A binder for the DNA-processing protein DprA from a Poribacteria bacterium faces two different surfaces at once. One is a helix that presents greasy side chains (Leu54, Ile58, Ala61, Leu62) among polar and charged ones (Tyr50, Lys53, Asp57, Asn65). The other is a strand near the chain's end, Thr150 to Ser153, whose backbone can pair with a strand from a partner. The chemical problem is to bury the grease, satisfy the backbone and live with the charges between them. Everything below, structures and effects alike, is computed by a prediction model rather than measured, and real binding may differ.

Target sequence: MLGCTVGDPAYPQSLRQICDPPLILYVKRELPQNIDYSLAVVGSHRPTRYREKLSYDIAYALTENGLKIVSGGAHDIDTYAHQGALDAGGHTVVVMRCGLGVIYPASNQQLFEKIVASGTLISEYSMTMPPRGSNFPQRNRLISGLTLGTVVSV

Starting minibinder: DEDEKEELKRIKRIGEILKNFLAKFFKEYEEDDDEEEEEKLILYFKKGKLTVEFEFTMKGGKLVINIYEYN

In silico complex, binder last:
């Protein structure tokens, strides 16, 4: 696992454009060349069975159309979006709110292992940084900065 | 400029993908909820000053699409 500095050619161009781009981005394994053709999938409320199915099916459909799915790897909506992208055979990206050496939530360990195999985990935080509440807003700027847009299930 | 025009084309294509998906989703969706709850899916694009928002409202087998563009 290597740090990617903001000056490196591999550093995402869209992320370079945000107000406060991370100087170093930690990446496991590698980002796809066309990460700009991506959508974030997030939820704004406690999910229902309807919203869970919708998130999975949307991510699946978007992936079938060549879009990369970006989310935060959290419970519920994020998990279903990632799983939909994986089941469609696509590349999905987790933007972590902790270091890459920390699995959070712990219940998503198997999901993250699947994502590392065919997708990407990224973090602005050092390897062992625990998940902190203050990291949540900071991390979200990376999700919006990487992607063309965001799908919100309300 | 040309970059904004290309981005807008990509945004419109993504909007069409979601529109087509949701039309099919409604046909296949079981009414798991007994309530007549309005469901919304919002697709946001915000790059610089350009903001485009697609609001997809799904209620009682109907899909309503509202599109907002701000500069």
């Amino acid at each position: 696992m290597l740090g990617c500095t903001v000056g490196d050619p591999a550093y995402p161009q869209s992320l370079r454009q945000i107000c406060d781009p991370p100087l170093i981005l930690y990446v496991k394994r590698e980002l796809p060349q066309n990460i700009d053709y991506s959508l974030a999938v997030v939820g704004s409320h406690r999910p229902t069975r309807y919203r869970e199915k919708l998130s999975y099916d949307i991510a699946y459909a978007l992936t079938e159309n060549g879009l990369k799915i970006v989310s935060g790897g959290a419970h519920d909506i994020d998990t279903y979006a990632h799983q939909g992208a994986l089941d469609a055979g696509g590349h999905t990206v987790v933007v972590m709110r902790c270091g890459l050496g920390v699995i959070y939530p712990a219940s998503n360990q198997q999901l993250f292992e699947k994502i590392v195999a065919s997708g990407t985990l990224i973090s602005e935080y050092s390897m062992t940084m625990p998940p902190r509440g203050s990291n949540f807003p900071q991390r979200n700027r990376l999700i919006s900065g990487l992607t063309l847009g965001t799908v919100v299930s309300v | 400029d040309e970059d904004e025009k290309e981005e807008l084309k990509r945004i419109k294509r993504i909007g069409e993908i979601l529109k087509n998906f949701l039309a099919k989703f409604f046909k296949e969706y079981e009414e798991d909820d007994d309530e007549e709850e309005e469901e919304k899916l919002i697709l946001y694009f915000k790059k610089g000053k350009l903001t485009v928002e697609f609001e997809f409202t799904m209620k009682g087998g109907k899909l309503v699409i509202n599109i907002y563009e701000y500069n």

The starting binder answers with a helix and a strand. On its helix, Leu18, Phe21 and Phe25 cover the target's helix, while Ile14 and Arg10 reach toward target Leu39, Leu67 and Leu148. On its strand, the backbones of Lys40, Ile42 and Tyr44 pair with target Val154, Val152 and Thr150. This design is the first baseline.

The first trial makes one mutation, Lys24 to Arg, on the binder's helix. Predicted binding is improved, and Arg24 enters the baseline. Neither side chain holds a steady contact with the target, and the positive charge is the same before and after, so the contacts do not explain the gain.

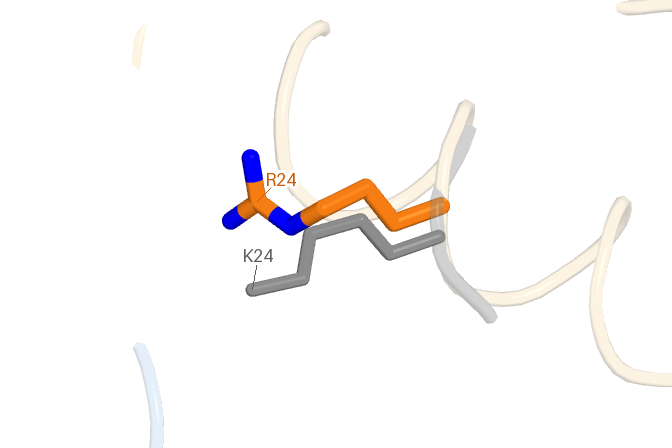
Lys24 to Arg, with the old side chain in gray and the new one in orange; target residues are drawn in blue in these close-ups, but none is close enough to appear here. Throughout, dashed lines are the polar contacts of just the one model drawn; the text goes by what most predictions agree on, which may be fewer bonds.

Trial 2 combines two strand mutations, Leu41 to Val and Tyr44 to Phe. Together they are predicted to boost binding, and both are kept. Leu41 packs on target Ile58 and Val151; Val41 packs on Leu54 and Ile58. Phe44 keeps its backbone bond to Thr150 and its packing on Val152, but no longer packs on Thr150. Both positions stay hydrophobic, which probably suits these neighbors, though the trial cannot say which mutation helps.

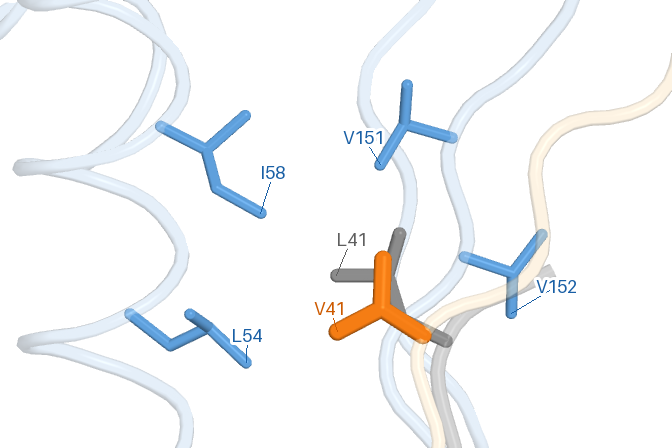
Leu41 to Val, beside the target's Leu54, Ile58, Val151 and Val152.

Trial 3 brings three mutations: Phe25 to His, Glu35 to Thr and Lys40 to Asn. Predicted binding is reduced, so the baseline stands. Phe25 packs across target Tyr50, Lys53, Leu54 and Asp57, whereas His25 only grazes Asp57. The backbone bond from residue 40 to Val154 disappears, and the binder shifts on the surface. Residue 35 lacks a steady contact either way. A smaller, more polar ring may cover this patch poorly, but the loss belongs to the set.

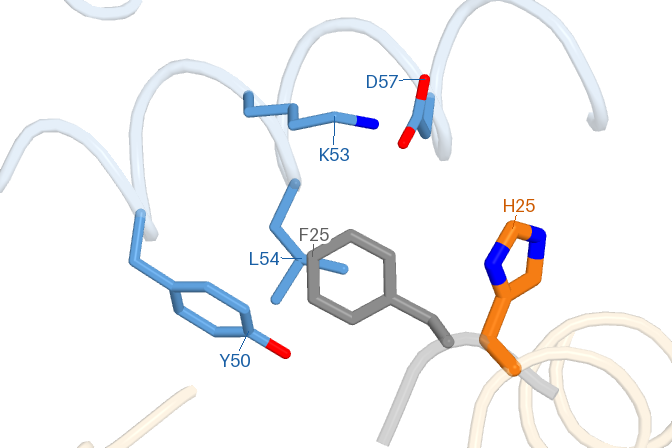
Phe25 to His, near the target's Tyr50, Lys53, Leu54 and Asp57.

Trial 4 tests Ile42 to Tyr in the middle of the binder's strand. Predicted binding is unchanged, and Ile42 remains in the baseline. Tyr42 preserves both features of the original: the backbone bond to target Val152 and the packing on Val154. An aromatic ring apparently serves as well as an aliphatic chain here, even though Val41 loses its contact with Leu54.

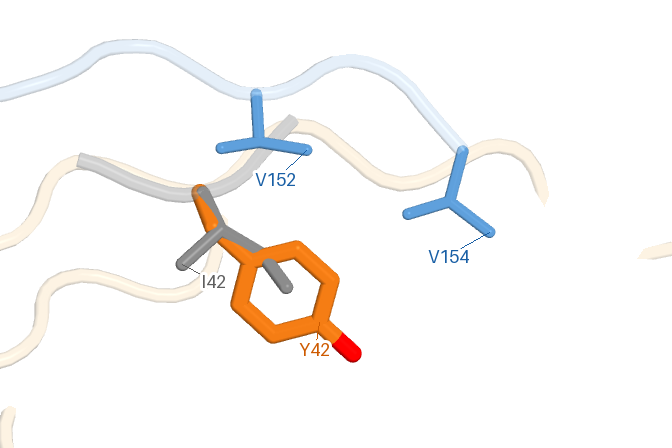
Ile42 to Tyr, beside the target's Val152 and Val154.

Trial 5 replaces Lys46 with Arg, at the far end of the same strand. The model expects no real difference, and Lys46 stays. Lys46 makes only a light contact with target Leu148, and Arg46 makes no steady one. With the charge conserved and so little contact at stake, a flat result is unsurprising.

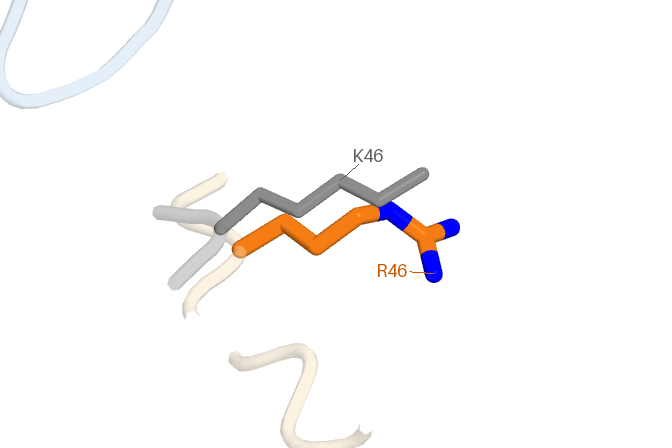
Lys46 to Arg, with no target residue close enough to be drawn.

Trial 6 changes three neighbors on the strand: Lys40 to Ile, Ile42 to Phe and Leu43 to Gln. Predicted binding is diminished, and none is carried forward. The backbone pairing moves: Val41 now bonds to target Val152 and Gln43 to Thr150, while the bonds from residues 40 and 42 vanish. Phe42 packs on Ile58 and Val151 instead of Val154, Ile40 packs on Leu54, and Val41 loses its packing on Leu54 and Ile58. Polar Gln43 also gives up the greasy contact that Leu43 makes with Leu39. The altered pairing may be costly, but no single mutation can be blamed.

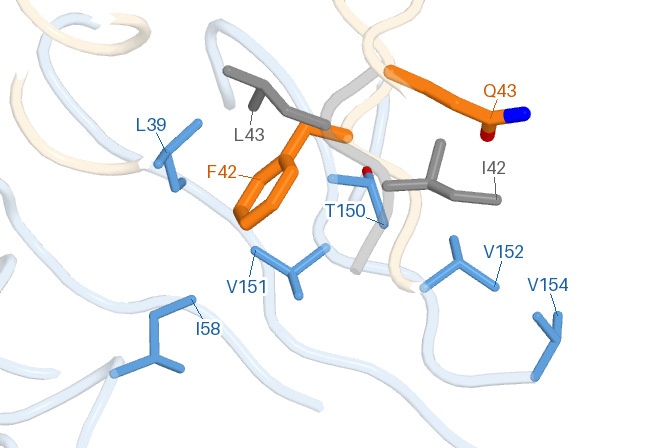
Ile42 to Phe and Leu43 to Gln, among the target's Leu39, Ile58, Thr150, Val151, Val152 and Val154.

Trial 7 places a charge on the helix with Phe21 to Glu. Predicted binding is unchanged, and Phe21 is retained. Phe21 packs on target Asp57, Ile58 and Ala61. Glu21 keeps only Ala61 and sits close to Asp57, another negative charge. That looks unfavorable, yet the expected penalty does not appear. Leu18 moves from Leu62 to Ile58 and Phe26 gains Tyr50, which may compensate.

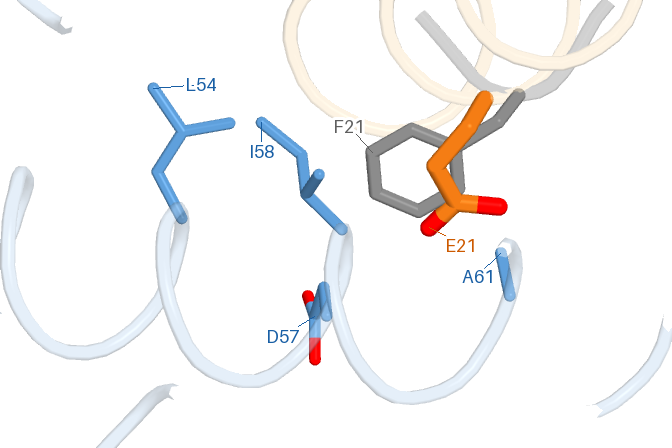
Phe21 to Glu, facing the target's Leu54, Asp57, Ile58 and Ala61.

Trial 8 swaps one aliphatic residue for another, Ile17 to Leu, on the helix. The two versions are predicted to bind about equally well, and Ile17 stays. Both side chains pack on target Asn65. Their similar size and greasiness probably make them interchangeable here.

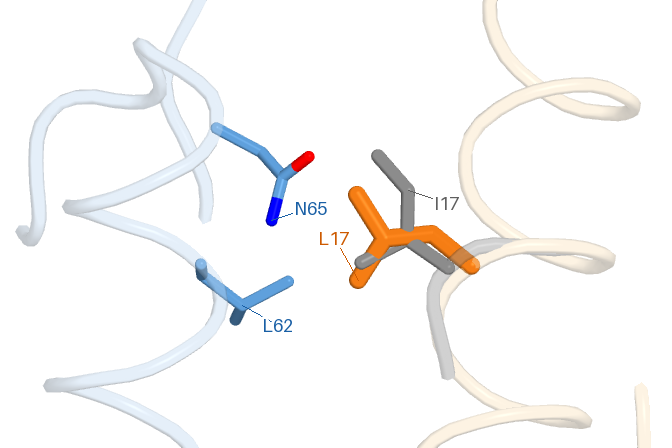
Ile17 to Leu, near the target's Leu62 and Asn65.

Trial 9 pairs Val41 to Thr with Lys46 to Arg. Predicted binding falls sharply, and the baseline is untouched. Arg46 alone is neutral in trial 5, so suspicion falls on Thr41. Val41 packs firmly on target Leu54 and Ile58; Thr41 only brushes them, along with Val151 and Val152. Thr is close to Val in size but carries a polar hydroxyl, which is probably unwelcome against so much grease.

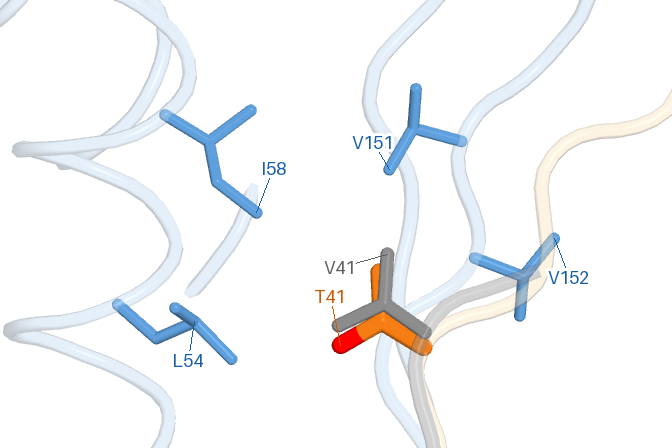
Val41 to Thr, beside the target's Leu54, Ile58, Val151 and Val152.

Trial 10 joins Phe21 to Glu and Lys46 to Arg with a new mutation, Tyr29 to Asn, near the end of the helix. Predicted binding is improved, and all three enter the baseline. Glu21 packs on target Asp57 and Ala61, still with like charges close together. Asn29 merely skims Tyr50 and Lys53, where Tyr29 packs on both. Leu18 trades Leu62 for Ile58 and Val151, and Leu22 gains Ile58. Glu21 and Arg46 are each neutral alone, so the gain may come from Asn29 or from the combination; the trials do not separate these.

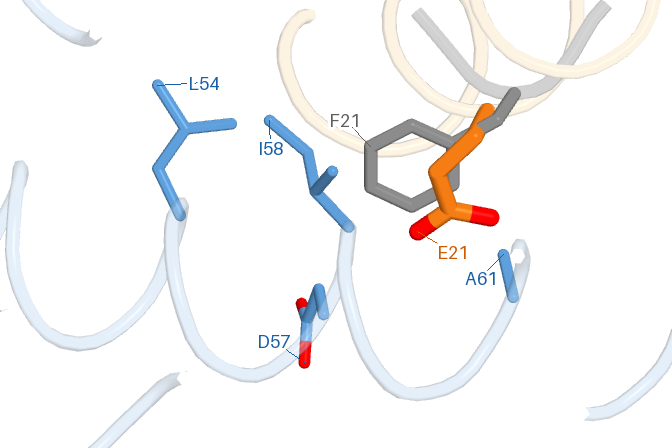
Phe21 to Glu, facing the target's Leu54, Asp57, Ile58 and Ala61.

Trial 11 changes Leu18 to Met, at the center of the helix's greasy face. This is predicted to boost binding, and Met18 joins the baseline. Leu18 packs on target Ile58 and Val151; Met18 holds both and adds Leu62. Its longer, unbranched hydrophobic chain may simply reach more of the patch.

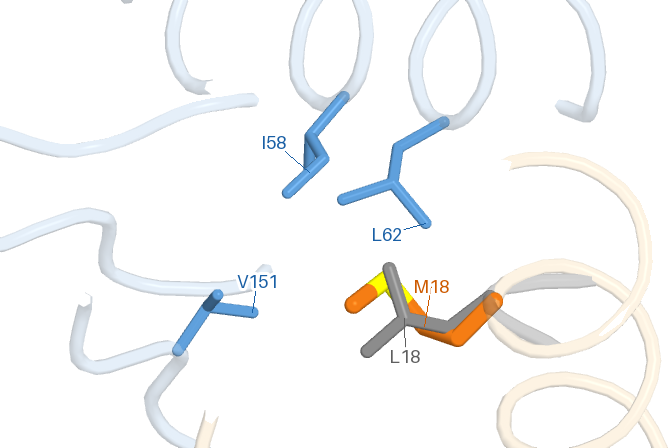
Leu18 to Met, among the target's Ile58, Leu62 and Val151.

Trial 12 combines Arg10 to Met, Glu39 to Arg and Lys40 to Pro. Predicted binding is greatly reduced, and all three are dropped. The binder takes a different position, and none of the three new residues keeps a steady contact. Lost are Arg10's packing on target Tyr37, Glu39's packing on Tyr50 and salt bridge with Arg51, and the backbone bond from Lys40 to Val154. Proline is generally a poor fit for a paired strand, so it may contribute, but the trial does not isolate it.

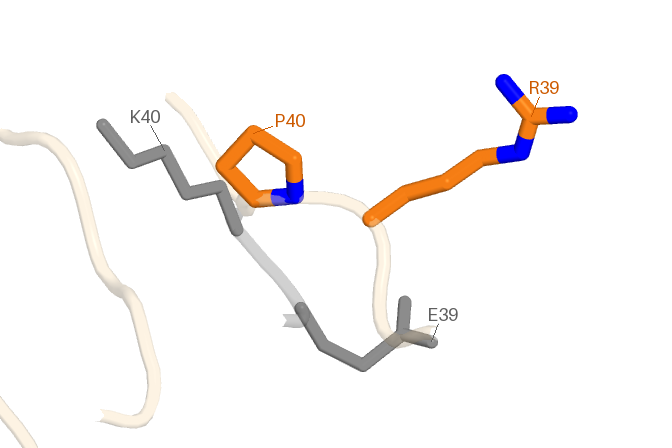
Glu39 to Arg and Lys40 to Pro, with the old binder laid onto the new pose and no target residue close enough to be drawn.

Trial 13 alters three helix positions: Ile17 to Arg, Leu22 to Met and Phe25 to Met. Binding is predicted to drop steeply, so the baseline holds. Arg17 still packs on target Asn65 and adds a hydrogen bond to it, and Met22 still packs on Ile58. The clearest loss is at position 25, where Met25 reaches Asp57 and Ile58 but leaves Tyr50, Lys53 and Leu54. Losing the broad aromatic ring may matter most, though the mutations came together.

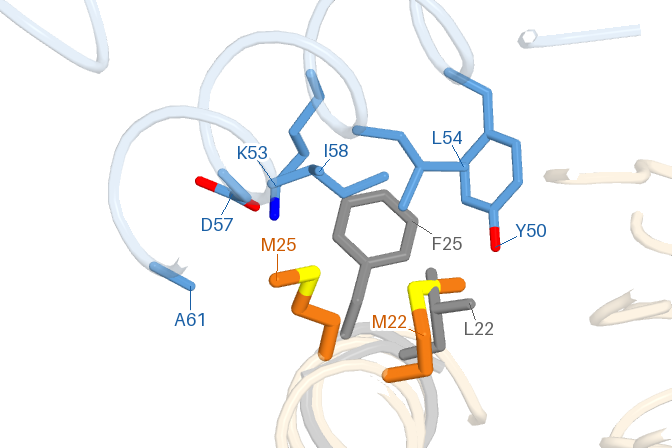
Leu22 to Met and Phe25 to Met, near the target's Tyr50, Lys53, Leu54, Asp57, Ile58 and Ala61.

Trial 14 combines Glu39 to Arg, Ile42 to Tyr and Phe45 to Leu on the strand. Predicted binding is improved, and the baseline takes up all three. Arg39 forfeits the salt bridge with target Arg51 but still packs on Tyr50. Tyr42 keeps the backbone bond to Val152 and packs on Val154. Leu45 only lightly touches Leu39, Leu148 and Gly149, which Phe45 packs against. Nearby, Arg46's side chain now bonds to the backbone of Thr147, and Arg10 packs on Leu148. Gains and losses are mixed, and the credit belongs to the group.

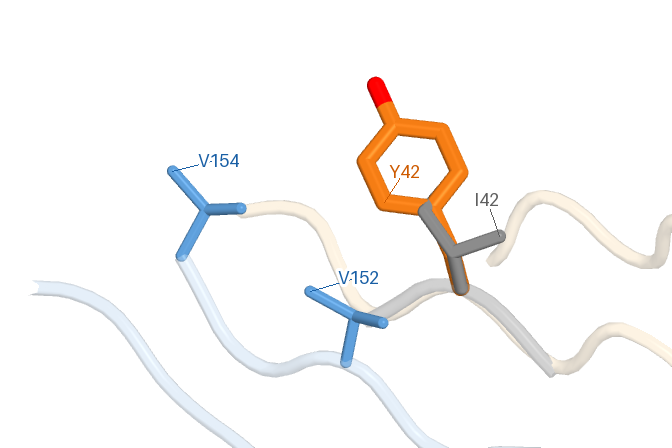
Ile42 to Tyr, beside the target's Val152 and Val154.

Trial 15 reverses a charge near the start of the helix, Glu6 to Arg. Predicted binding is unchanged, and Glu6 stays. Neither residue has a steady contact with the target, so the position is probably too remote to matter much.

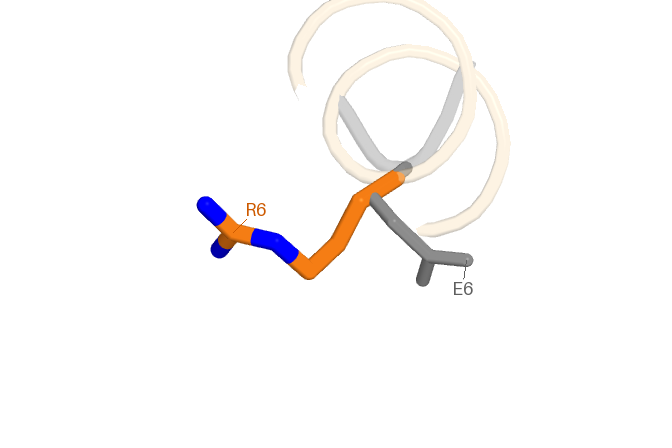
Glu6 to Arg, with no target residue close enough to be drawn.

Trial 16 returns Met18 to Leu. The model sees little difference, and Met18 remains. Leu18 keeps target Ile58 and Val151 but loses Leu62. The benefit of Met in trial 11 therefore does not clearly persist in this later baseline; both residues are hydrophobic, and either seems acceptable.

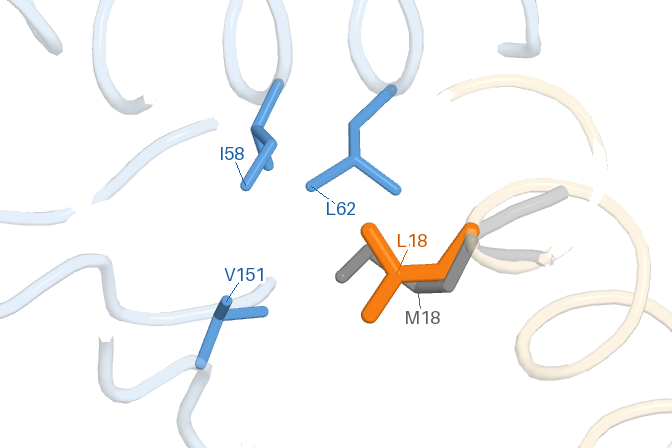
Met18 to Leu, among the target's Ile58, Leu62 and Val151.

Trial 17 enlarges a helix residue, Ile11 to Phe. Predicted binding is again level, and Ile11 is kept. Phe11 gains packing on target Leu148, which Ile11 does not touch, but Arg46 loses its bond to the backbone of Thr147. The two changes may offset each other.

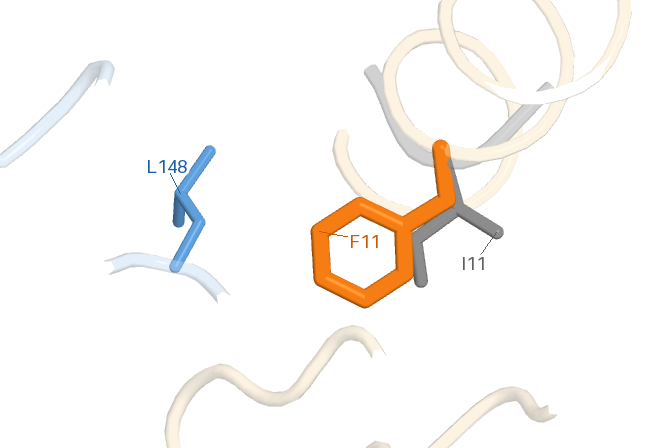
Ile11 to Phe, near the target's Leu148.

The baseline set in trial 14 is thus the overall best, and its predicted binding is far better than that of the starting design. It carries ten mutations: Leu18 to Met, Phe21 to Glu, Lys24 to Arg, Tyr29 to Asn, Glu39 to Arg, Leu41 to Val, Ile42 to Tyr, Tyr44 to Phe, Phe45 to Leu and Lys46 to Arg.

Final design: DEDEKEELKRIKRIGEIMKNELARFFKENEEDDDEEEERKVYLFLRKGKLTVEFEFTMKGGKLVINIYEYN

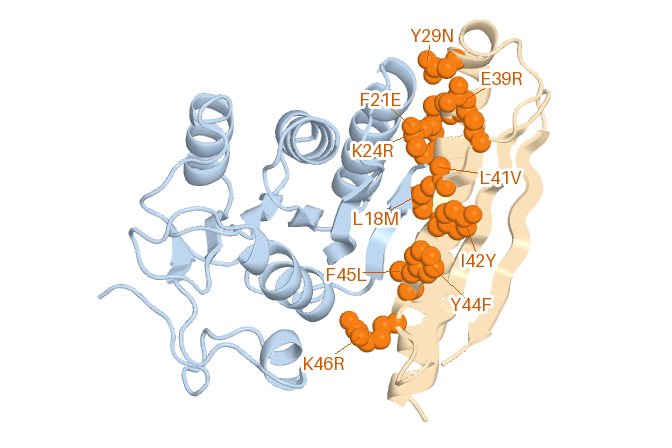
The whole final complex, with the target in pale blue, the binder in pale orange and the side chains that differ from the start as orange spheres.

What this target wants, as far as the predictions go, is a greasy helix beside a well-paired strand. On the helix, they favor a hydrophobic residue at 18, Met or Leu, over target Ile58 and Val151, and Phe at 25, spanning Tyr50 to Asp57. Both trials that replace Phe25 do worse, though always with other mutations present. Position 17 accepts Ile or Leu against Asn65; Arg there appears only in a losing set. Position 21 tolerates Glu despite nearby Asp57, so a like charge is not always ruinous.

On the strand, the predictions favor a small, purely hydrophobic Val at 41 and warn against Thr. Positions 42 and 44 pair through their backbones with Val152 and Thr150; Tyr or Ile suits 42, and Phe works at 44. Lys40 is best left alone: Asn, Ile and Pro each appear in a losing combination, although the final interface no longer shows its bond to Val154. Arg at 39 belongs to one losing set and one winning set, so its own effect is open. Above all, the predictions advise against mutations that disturb the strand pairing or put polar groups against the Leu54 and Ile58 patch.